Scientist: The target is a bacterial Roadblock/LC7 domain-containing protein.

Its sequence is MSGSNLVIHEEDHTTFVDLLDELREVSNARFIFLIDKNGQQLASVGEVETLDPTALASLTAGNVAATEGLAEMIGEGSFTTLYHEGEKDNLHISLIAEKMILLLIFDERSSLGLVRLRVSQHAETLATAVGEVLGRDQQESAGVGSSQESFSEITDDDIDALFG

The starting minibinder is SPIVPTKRDKRSFKLMFRYMRRRGIKVDLKNKAFAKVIRLHFQRYLDYIEEYGSDESFFIYFLENEKEIIRDIRKANAQ

Modelled complex:
């Protein structure tokens, strides 16, 4: 699959943002990025306007590729997690479904322990969501817009009505 | 006691319903049996996070219990 040709529909992007924003809240991370191995950013949350997300995504993918090469040299196969400790901010980088990179940036309001826990709790769910998008993208290459009505109808008021 | 979903809970419901629709599972919020199944499993989720101190979302809970929840939903939709 060409990494530069992945098409993300607006509803899929909203799903990723909602999931990442949930993870950011429970991990106390400053920023979270979902990136493919070619350096394409799929989604991001936090105050990302203070960063250059295109450059960050590209450098992160390069970092993962370099460490995969290192893992191969020592016979490890692959590293599933990378951690970079900085003076203020720290980076937690992990592979999701062997195809996507999850980058969390966090400071002293969180910890490596908390970030590891929350990522591990959410990794399978993220992998499932990514897999659904990738599978649908392969099918929808020939048929765009086949499910418009299904994706826009449920509101907060609809959900409130379930309980009220 | 009344259940009042938080903003985070509402995000989880939207994620869950989108997931279900994409898999061809009927989402009928006006169906009383369907709504009852949703409320039952959300209450179980709330009990779970209180008992274990978990901070997972209801959407993640749904994915972890997908087979049981979808089975109940299909039964409700068949009524």

Colleague: Every structure and every change in binding we discuss is a prediction, with nothing measured.

Scientist: Does the L15->R/F42->I design bind the target more tightly than the starting binder?

Colleague: No, predicted binding is weaker, so the starting binder remains the baseline. Its L15, in helix 1, rests against target T15, D18 and L19, and its F42, in helix 2, against target F163. The edited binder cannot be placed reliably, so its contacts are unknown. Either adding a charge or removing the aromatic ring could be responsible.

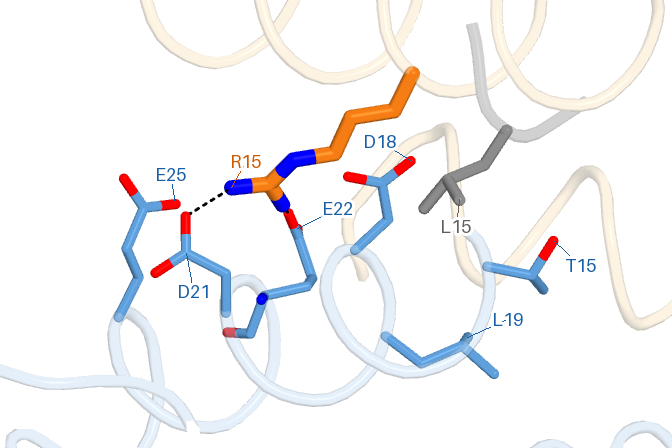
L15->R beside target T15, D18, L19, D21, E22 and E25, with the old side chain gray, the new one orange and target residues blue. Each close-up shows one of several predicted models, with close polar atoms joined by dashes; the text follows the consensus of the predictions, so the two can differ.

Scientist: What's the verdict on L63->M?

Colleague: Neutral: computed binding is about unchanged, and the baseline stays. In helix 3, leucine lies against target T125, whereas the longer methionine meets T128. One small nonpolar contact seems to stand in for another.

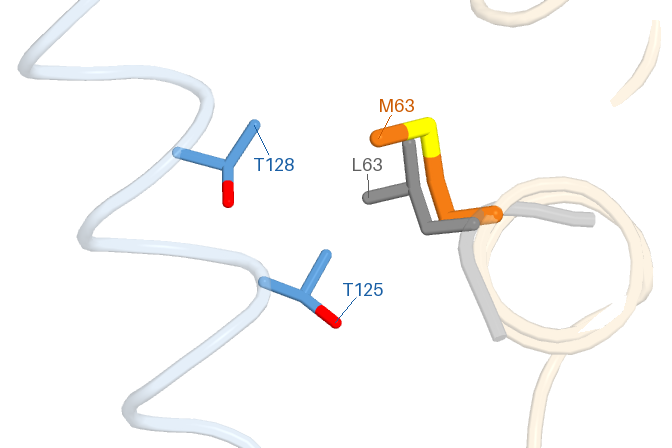
L63->M with target T125 and T128.

Scientist: Will L29->H/R39->N let the binder engage the target more strongly?

Colleague: No, less strongly in the prediction, so neither edit stays. Binder L29, in a loop, nestles against target I154, D158 and L162. Binder R39, in helix 2, hydrogen-bonds to the backbone of target L162 and leans on F163. No trustworthy pose emerges for this design, but a more polar histidine and a shorter asparagine may both suit that greasy stretch poorly.

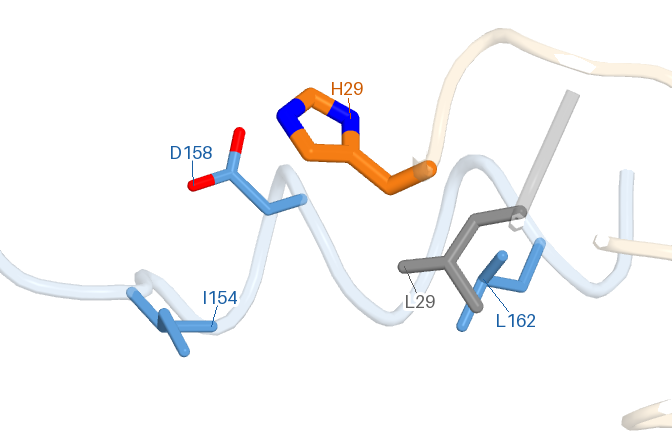
L29->H with target I154, D158 and L162.

Scientist: Does K10->Y reduce the binder's hold on the target?

Colleague: No, the modelled hold is much the same, and we keep lysine. Both side chains lie along target D156 and I159 from helix 1. Tyrosine replaces the salt bridge to target D160 with a hydrogen bond and packing, so a positive charge appears dispensable here.

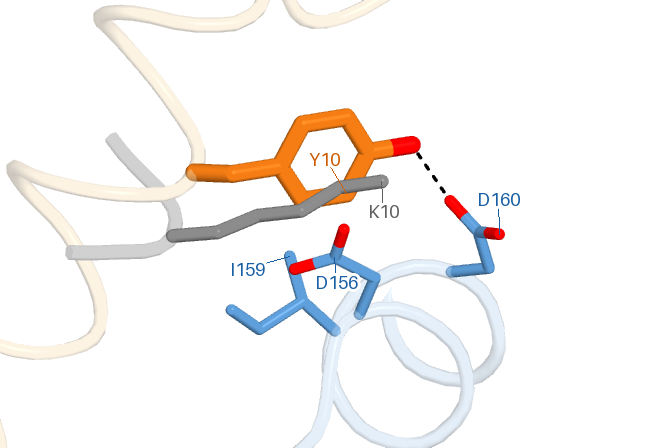
K10->Y with target D156, I159 and D160.

Scientist: Does R23->K give better affinity than the baseline has?

Colleague: Yes, better predicted affinity, making this the new baseline. Local contacts don't explain it: arginine in helix 1 forms a salt bridge with target E132, while lysine has no lasting partner in this pose. The gain may arise elsewhere, as binder R11 pairs with target E22 and binder R22 leaves the like-charged target R136, though it also loses its bridge to D12.

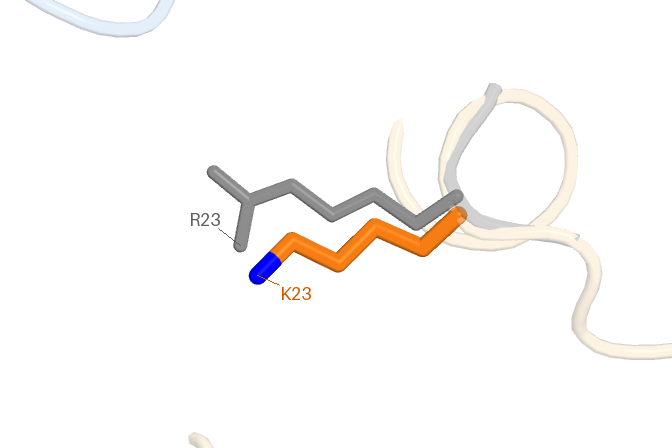
R23->K, with the old binder laid onto the new pose and no target residue close enough to draw.

Scientist: Does the D55->N/F59->L design bind more tightly than the baseline?

Colleague: No, predicted binding is essentially unchanged, so we carry neither forward. Binder loop residue 55 trades a salt bridge with target R118 for hydrogen bonds to R118 and the V26 backbone. In helix 3, the smaller leucine keeps phenylalanine's contact with target E22 but loses H122 and T125. The edits may be individually mild or may offset each other.

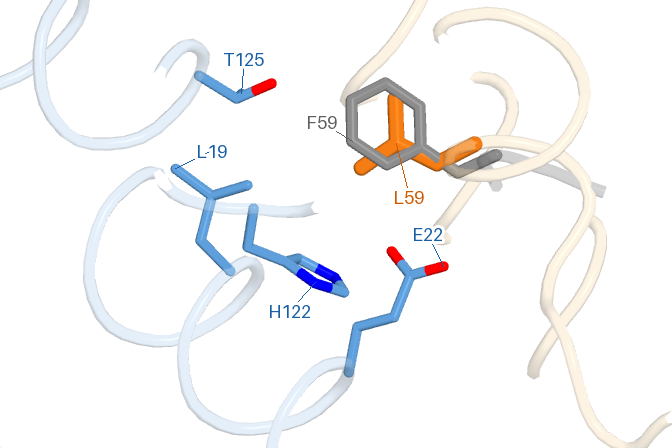
F59->L with target L19, E22, H122 and T125.

Scientist: What's the verdict on L15->V/I38->T?

Colleague: Favourable: computed binding improves, and both join the baseline. Valine keeps leucine's contacts with target D18 and L19 but lets go of E22, which now hydrogen-bonds to binder S12. Position 38, in helix 2, only grazes target L162 with either side chain. A smaller residue at 15 may let helix 1 settle better, though the two edits aren't separated.

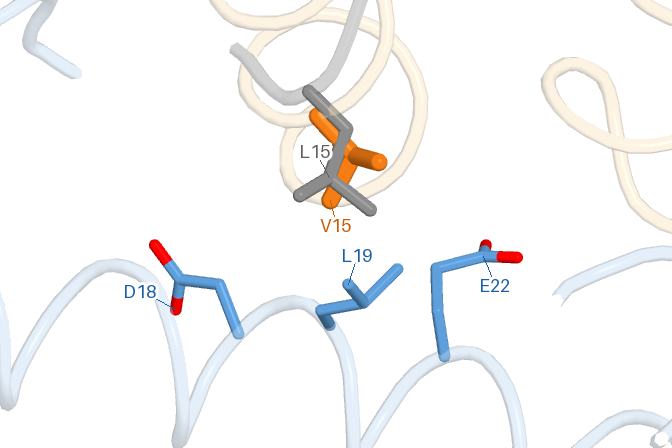
L15->V with target D18, L19 and E22.

Scientist: Will R21->Q let the binder engage more strongly?

Colleague: No, about as strongly by prediction, and arginine stays. From helix 1 it lies against target F151 and I154 and hydrogen-bonds to the S152 backbone. Glutamine merely brushes F151 and I154, suggesting that these contacts with the target's loop add little.

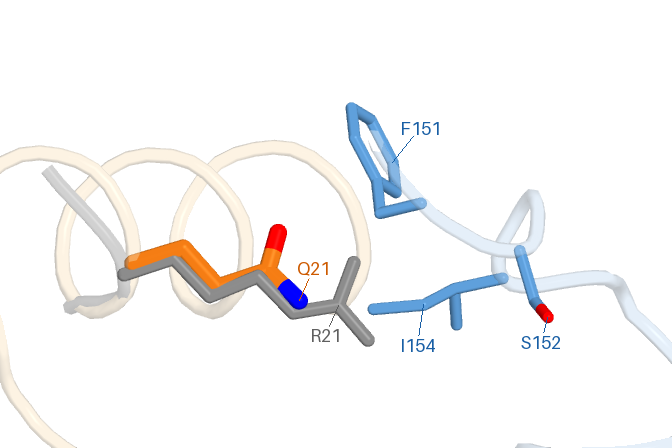
R21->Q with target F151, S152 and I154.

Scientist: Does R39->S/I60->E weaken the binder's hold?

Colleague: Yes, the modelled hold is greatly reduced, and the baseline stands. Serine still touches target F163 but loses arginine's hydrogen bond to the L162 backbone. In helix 3, glutamate keeps isoleucine's contact with target V26 and gains a salt bridge to R118, but gives up Q121 and H122. The new charge pair apparently cannot repay the combined losses.

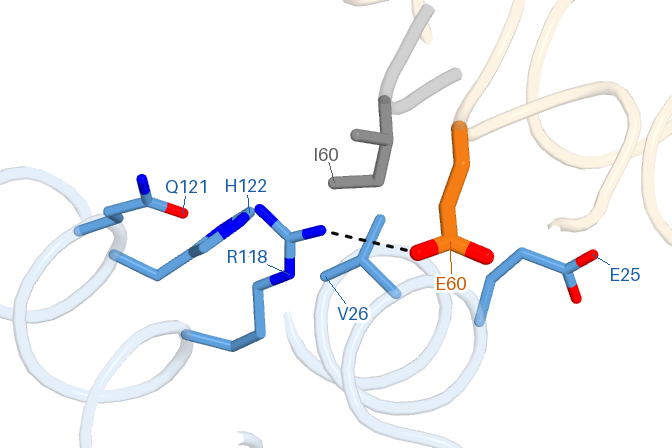
I60->E with target E25, V26, R118, Q121 and H122.

Scientist: Does F17->I/L29->Q give better affinity?

Colleague: No, far poorer predicted affinity, so both are dropped. Binder F17, in helix 1, spans target I154, I159 and L162, while isoleucine reaches only I154. Glutamine at 29 hydrogen-bonds to target D158 but loses leucine's contact with L162. Together they probably leave this hydrophobic patch less well covered.

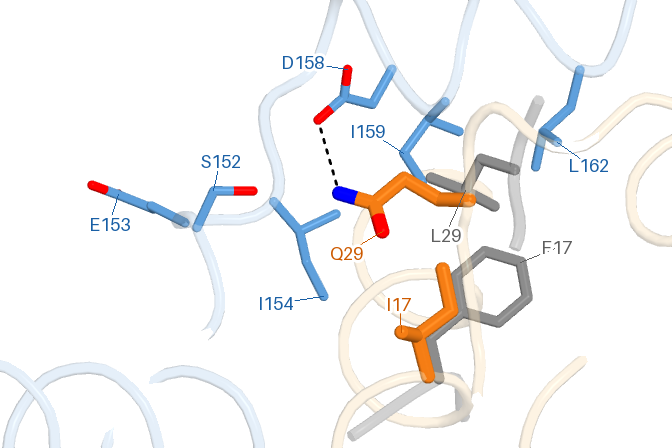
L29->Q and F17->I with target S152, E153, I154, D158, I159 and L162.

Scientist: Does the R8->K/K23->R design bind more tightly?

Colleague: No, predicted binding is much weaker, and the baseline is unchanged. In the current pose, binder R8 in helix 1 forms a salt bridge with target E25, and binder K23 with target E124. Neither replacement finds a stable partner, and binder R11 loses packing on target D18, D21 and E22. Keeping a charge does not guarantee keeping its contacts, perhaps because lysine and arginine differ in reach and shape.

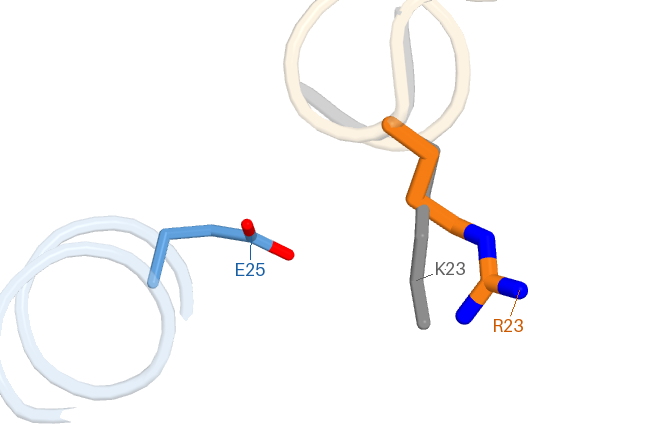
K23->R, with the old binder laid onto the new pose and target E25 drawn.

Scientist: What's the verdict on P5->L/K23->R?

Colleague: Unfavourable, with weaker computed binding, so neither is kept. In the binder's opening loop, leucine retains proline's contact with target F163 and adds I159, but binder K10 loses I159. Arginine at 23 gives up the bridge to target E124 and only skims T128 and E132. Losing proline's rigidity might matter, though either edit could carry the cost.

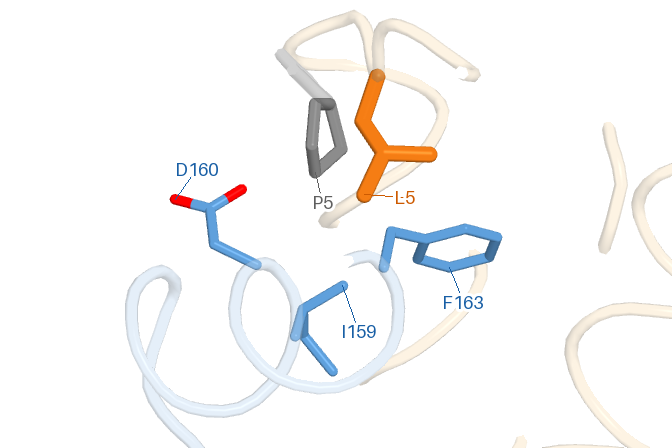
P5->L with target I159, D160 and F163.

Scientist: Will P5->L/S57->D let the binder engage more strongly?

Colleague: No, far less strongly in the prediction, and we keep the baseline. Leucine again adds target I159 to F163. Binder S57, in a loop, hydrogen-bonds to target E22, whereas aspartate makes no persistent contact, and the pose shifts. Repulsion between the two acids is plausible, although the edit at 5 may contribute.

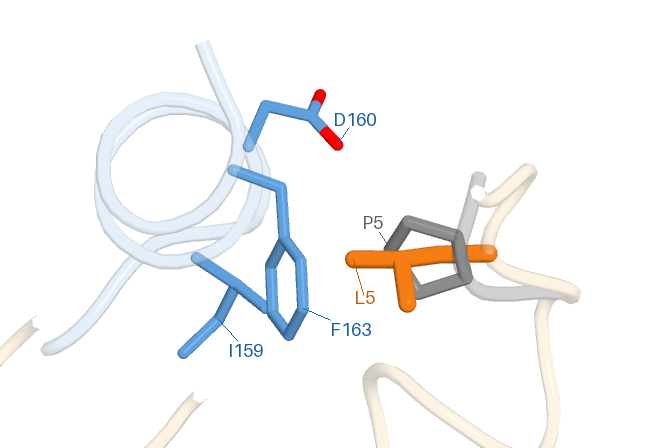
P5->L, with the old binder laid onto the new pose, beside target I159, D160 and F163.

Scientist: Does R18->T/F59->H loosen the binder's hold?

Colleague: Yes, the modelled hold falls sharply, so both are discarded. Binder R18, in helix 1, rests on target T15 and forms a salt bridge with D18, while binder F59 lies against target H122 and T125. After the edits the binder moves to another surface, with threonine at target N38 and Q40, and histidine at target S58 and G62. Both make hydrogen bonds there, but the move suggests the original site has lost support.

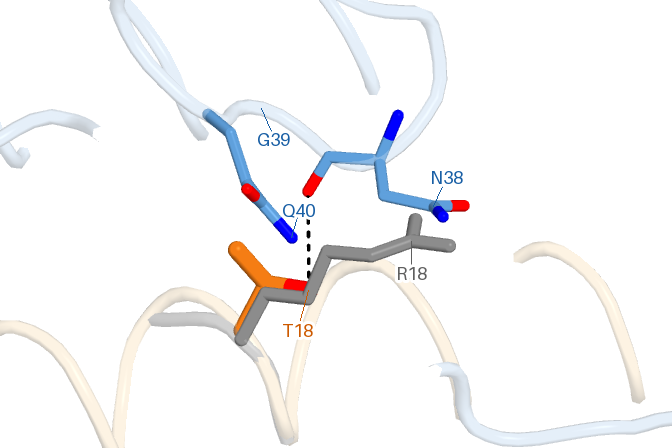
R18->T, with the old binder laid onto the new pose, beside target N38, G39 and Q40.

Scientist: Does R11->A/S57->V give better affinity?

Colleague: No, much poorer predicted affinity, and the baseline stays. From helix 1, binder R11 lies along target D18, D21 and E22, forming salt bridges with D21 and E25. Alanine can make no such bridges, and valine lacks the hydroxyl that serine offers target E22. Neither keeps a regular contact and the pose shifts, probably because this acidic patch needs polar partners.

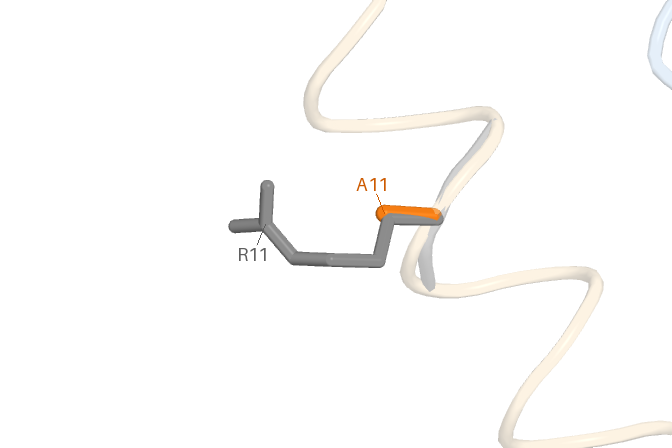
R11->A, with the old binder laid onto the new pose and no target residue close enough to draw.

Scientist: Does the L29->I/L63->V design bind more tightly?

Colleague: No, predicted binding is far weaker, so both leucines remain. Their contacts don't explain it: position 29 still meets target D158 and L162, and position 63 still only grazes target Q121 and T125. Both replacements branch close to the backbone, which might disturb the binder's own loop or helix.

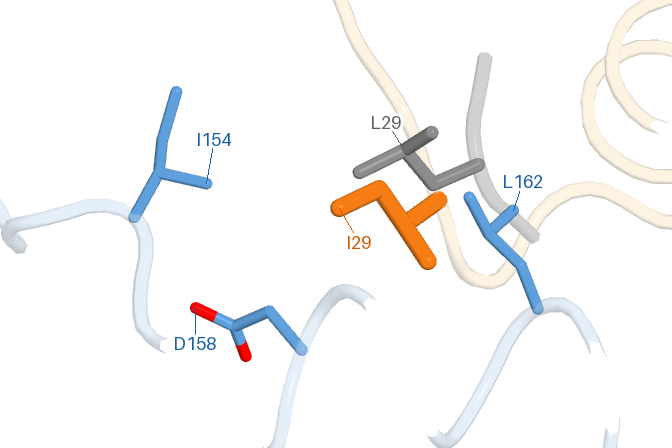
L29->I with target I154, D158 and L162.

Scientist: What's the verdict on F13->L/R22->L?

Colleague: Favourable: computed binding improves, giving a new baseline. Both sit in helix 1. Leucine at 13 preserves phenylalanine's contacts with target I159 and F163. Leucine at 22 loses arginine's salt bridge to target E132 and its contact with T128, but still rests on A129 and E132. A neutral side chain may suit this partly nonpolar spot near target R136, though neither edit can be credited alone.

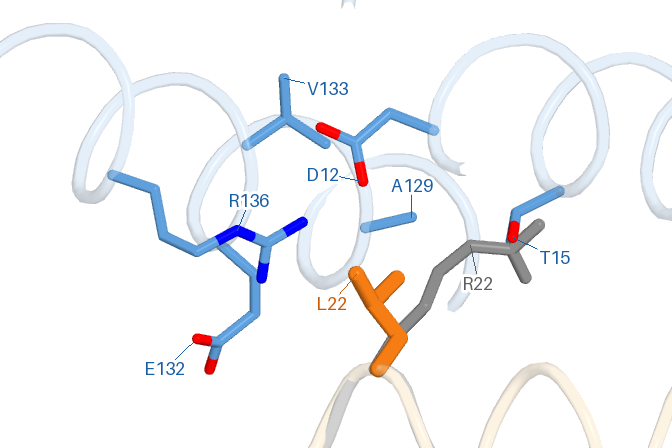
R22->L with target D12, T15, A129, E132, V133 and R136.

Scientist: Will M20->L/K23->R let the binder engage more strongly?

Colleague: Yes, more strongly by prediction, and both enter the baseline. Position 20, in helix 1, has no sustained target contact before or after. Lysine at 23 now rests on target T128, whereas arginine only brushes T128 and E132. The benefit may be indirect, since binder L22 gains target T15 and V133, and binder R21 pairs with target E11. Arginine at 23 also appears in less favoured designs, so its effect may depend on its neighbours.

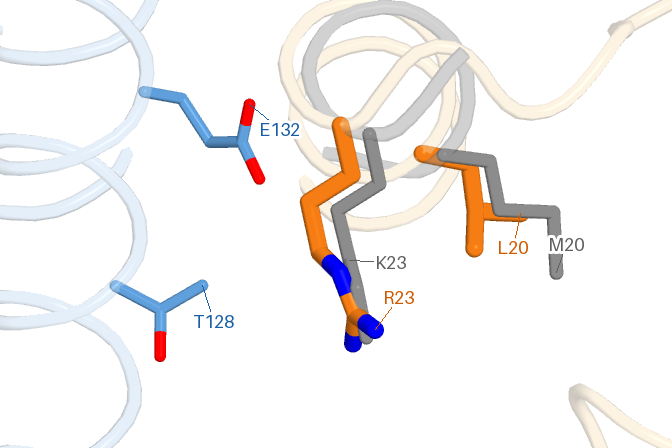
K23->R and M20->L with target T128 and E132.

Scientist: Which design is best overall?

Colleague: That one, with a confidently modelled interface and far better predicted binding than the start. It carries F13->L/L15->V/M20->L/R22->L/I38->T, with position 23 back to arginine.

Its sequence is SPIVPTKRDKRSLKVMFRYLRLRGIKVDLKNKAFAKVTRLHFQRYLDYIEEYGSDESFFIYFLENEKEIIRDIRKANAQ

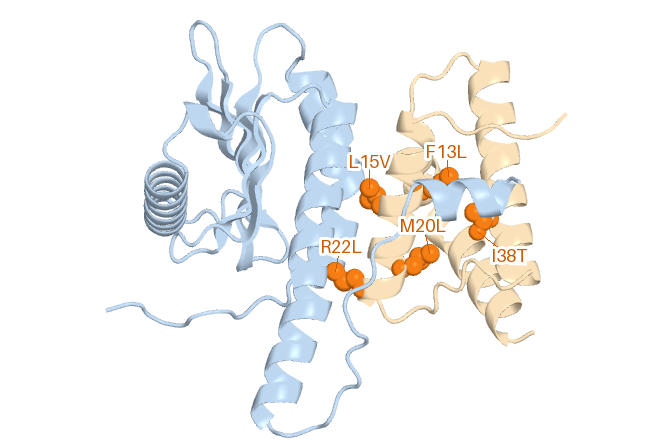
The whole final complex, with the target pale blue, the binder pale orange and side chains that differ from the start as orange spheres.

Scientist: What does this target want from a binder?

Colleague: The predictions favor nonpolar cover for target I154, I159, L162 and F163, supplied by binder I3, P5, L13, F17, L29 and F42, with R39 reaching the L162 backbone. They favor arginines at binder 8, 11 and 18 facing the target's acidic D18, D21, E22 and E25, and serines at 12 and 57 hydrogen-bonding to E22. Compact nonpolar residues suit binder 15 and 22, while binder F59, I60 and L63 cover the target surface around V26, H122 and T125. Binder 10 and 21 tolerate the neutral replacements tried.

Most edits come in pairs, so the warnings are tentative. The predictions disfavor shortening binder arginines 11, 18 and 39, putting an acid at 57 or 60, and replacing P5 or L29. They give little reason to trade away nonpolar packing just to gain a hydrogen bond or salt bridge.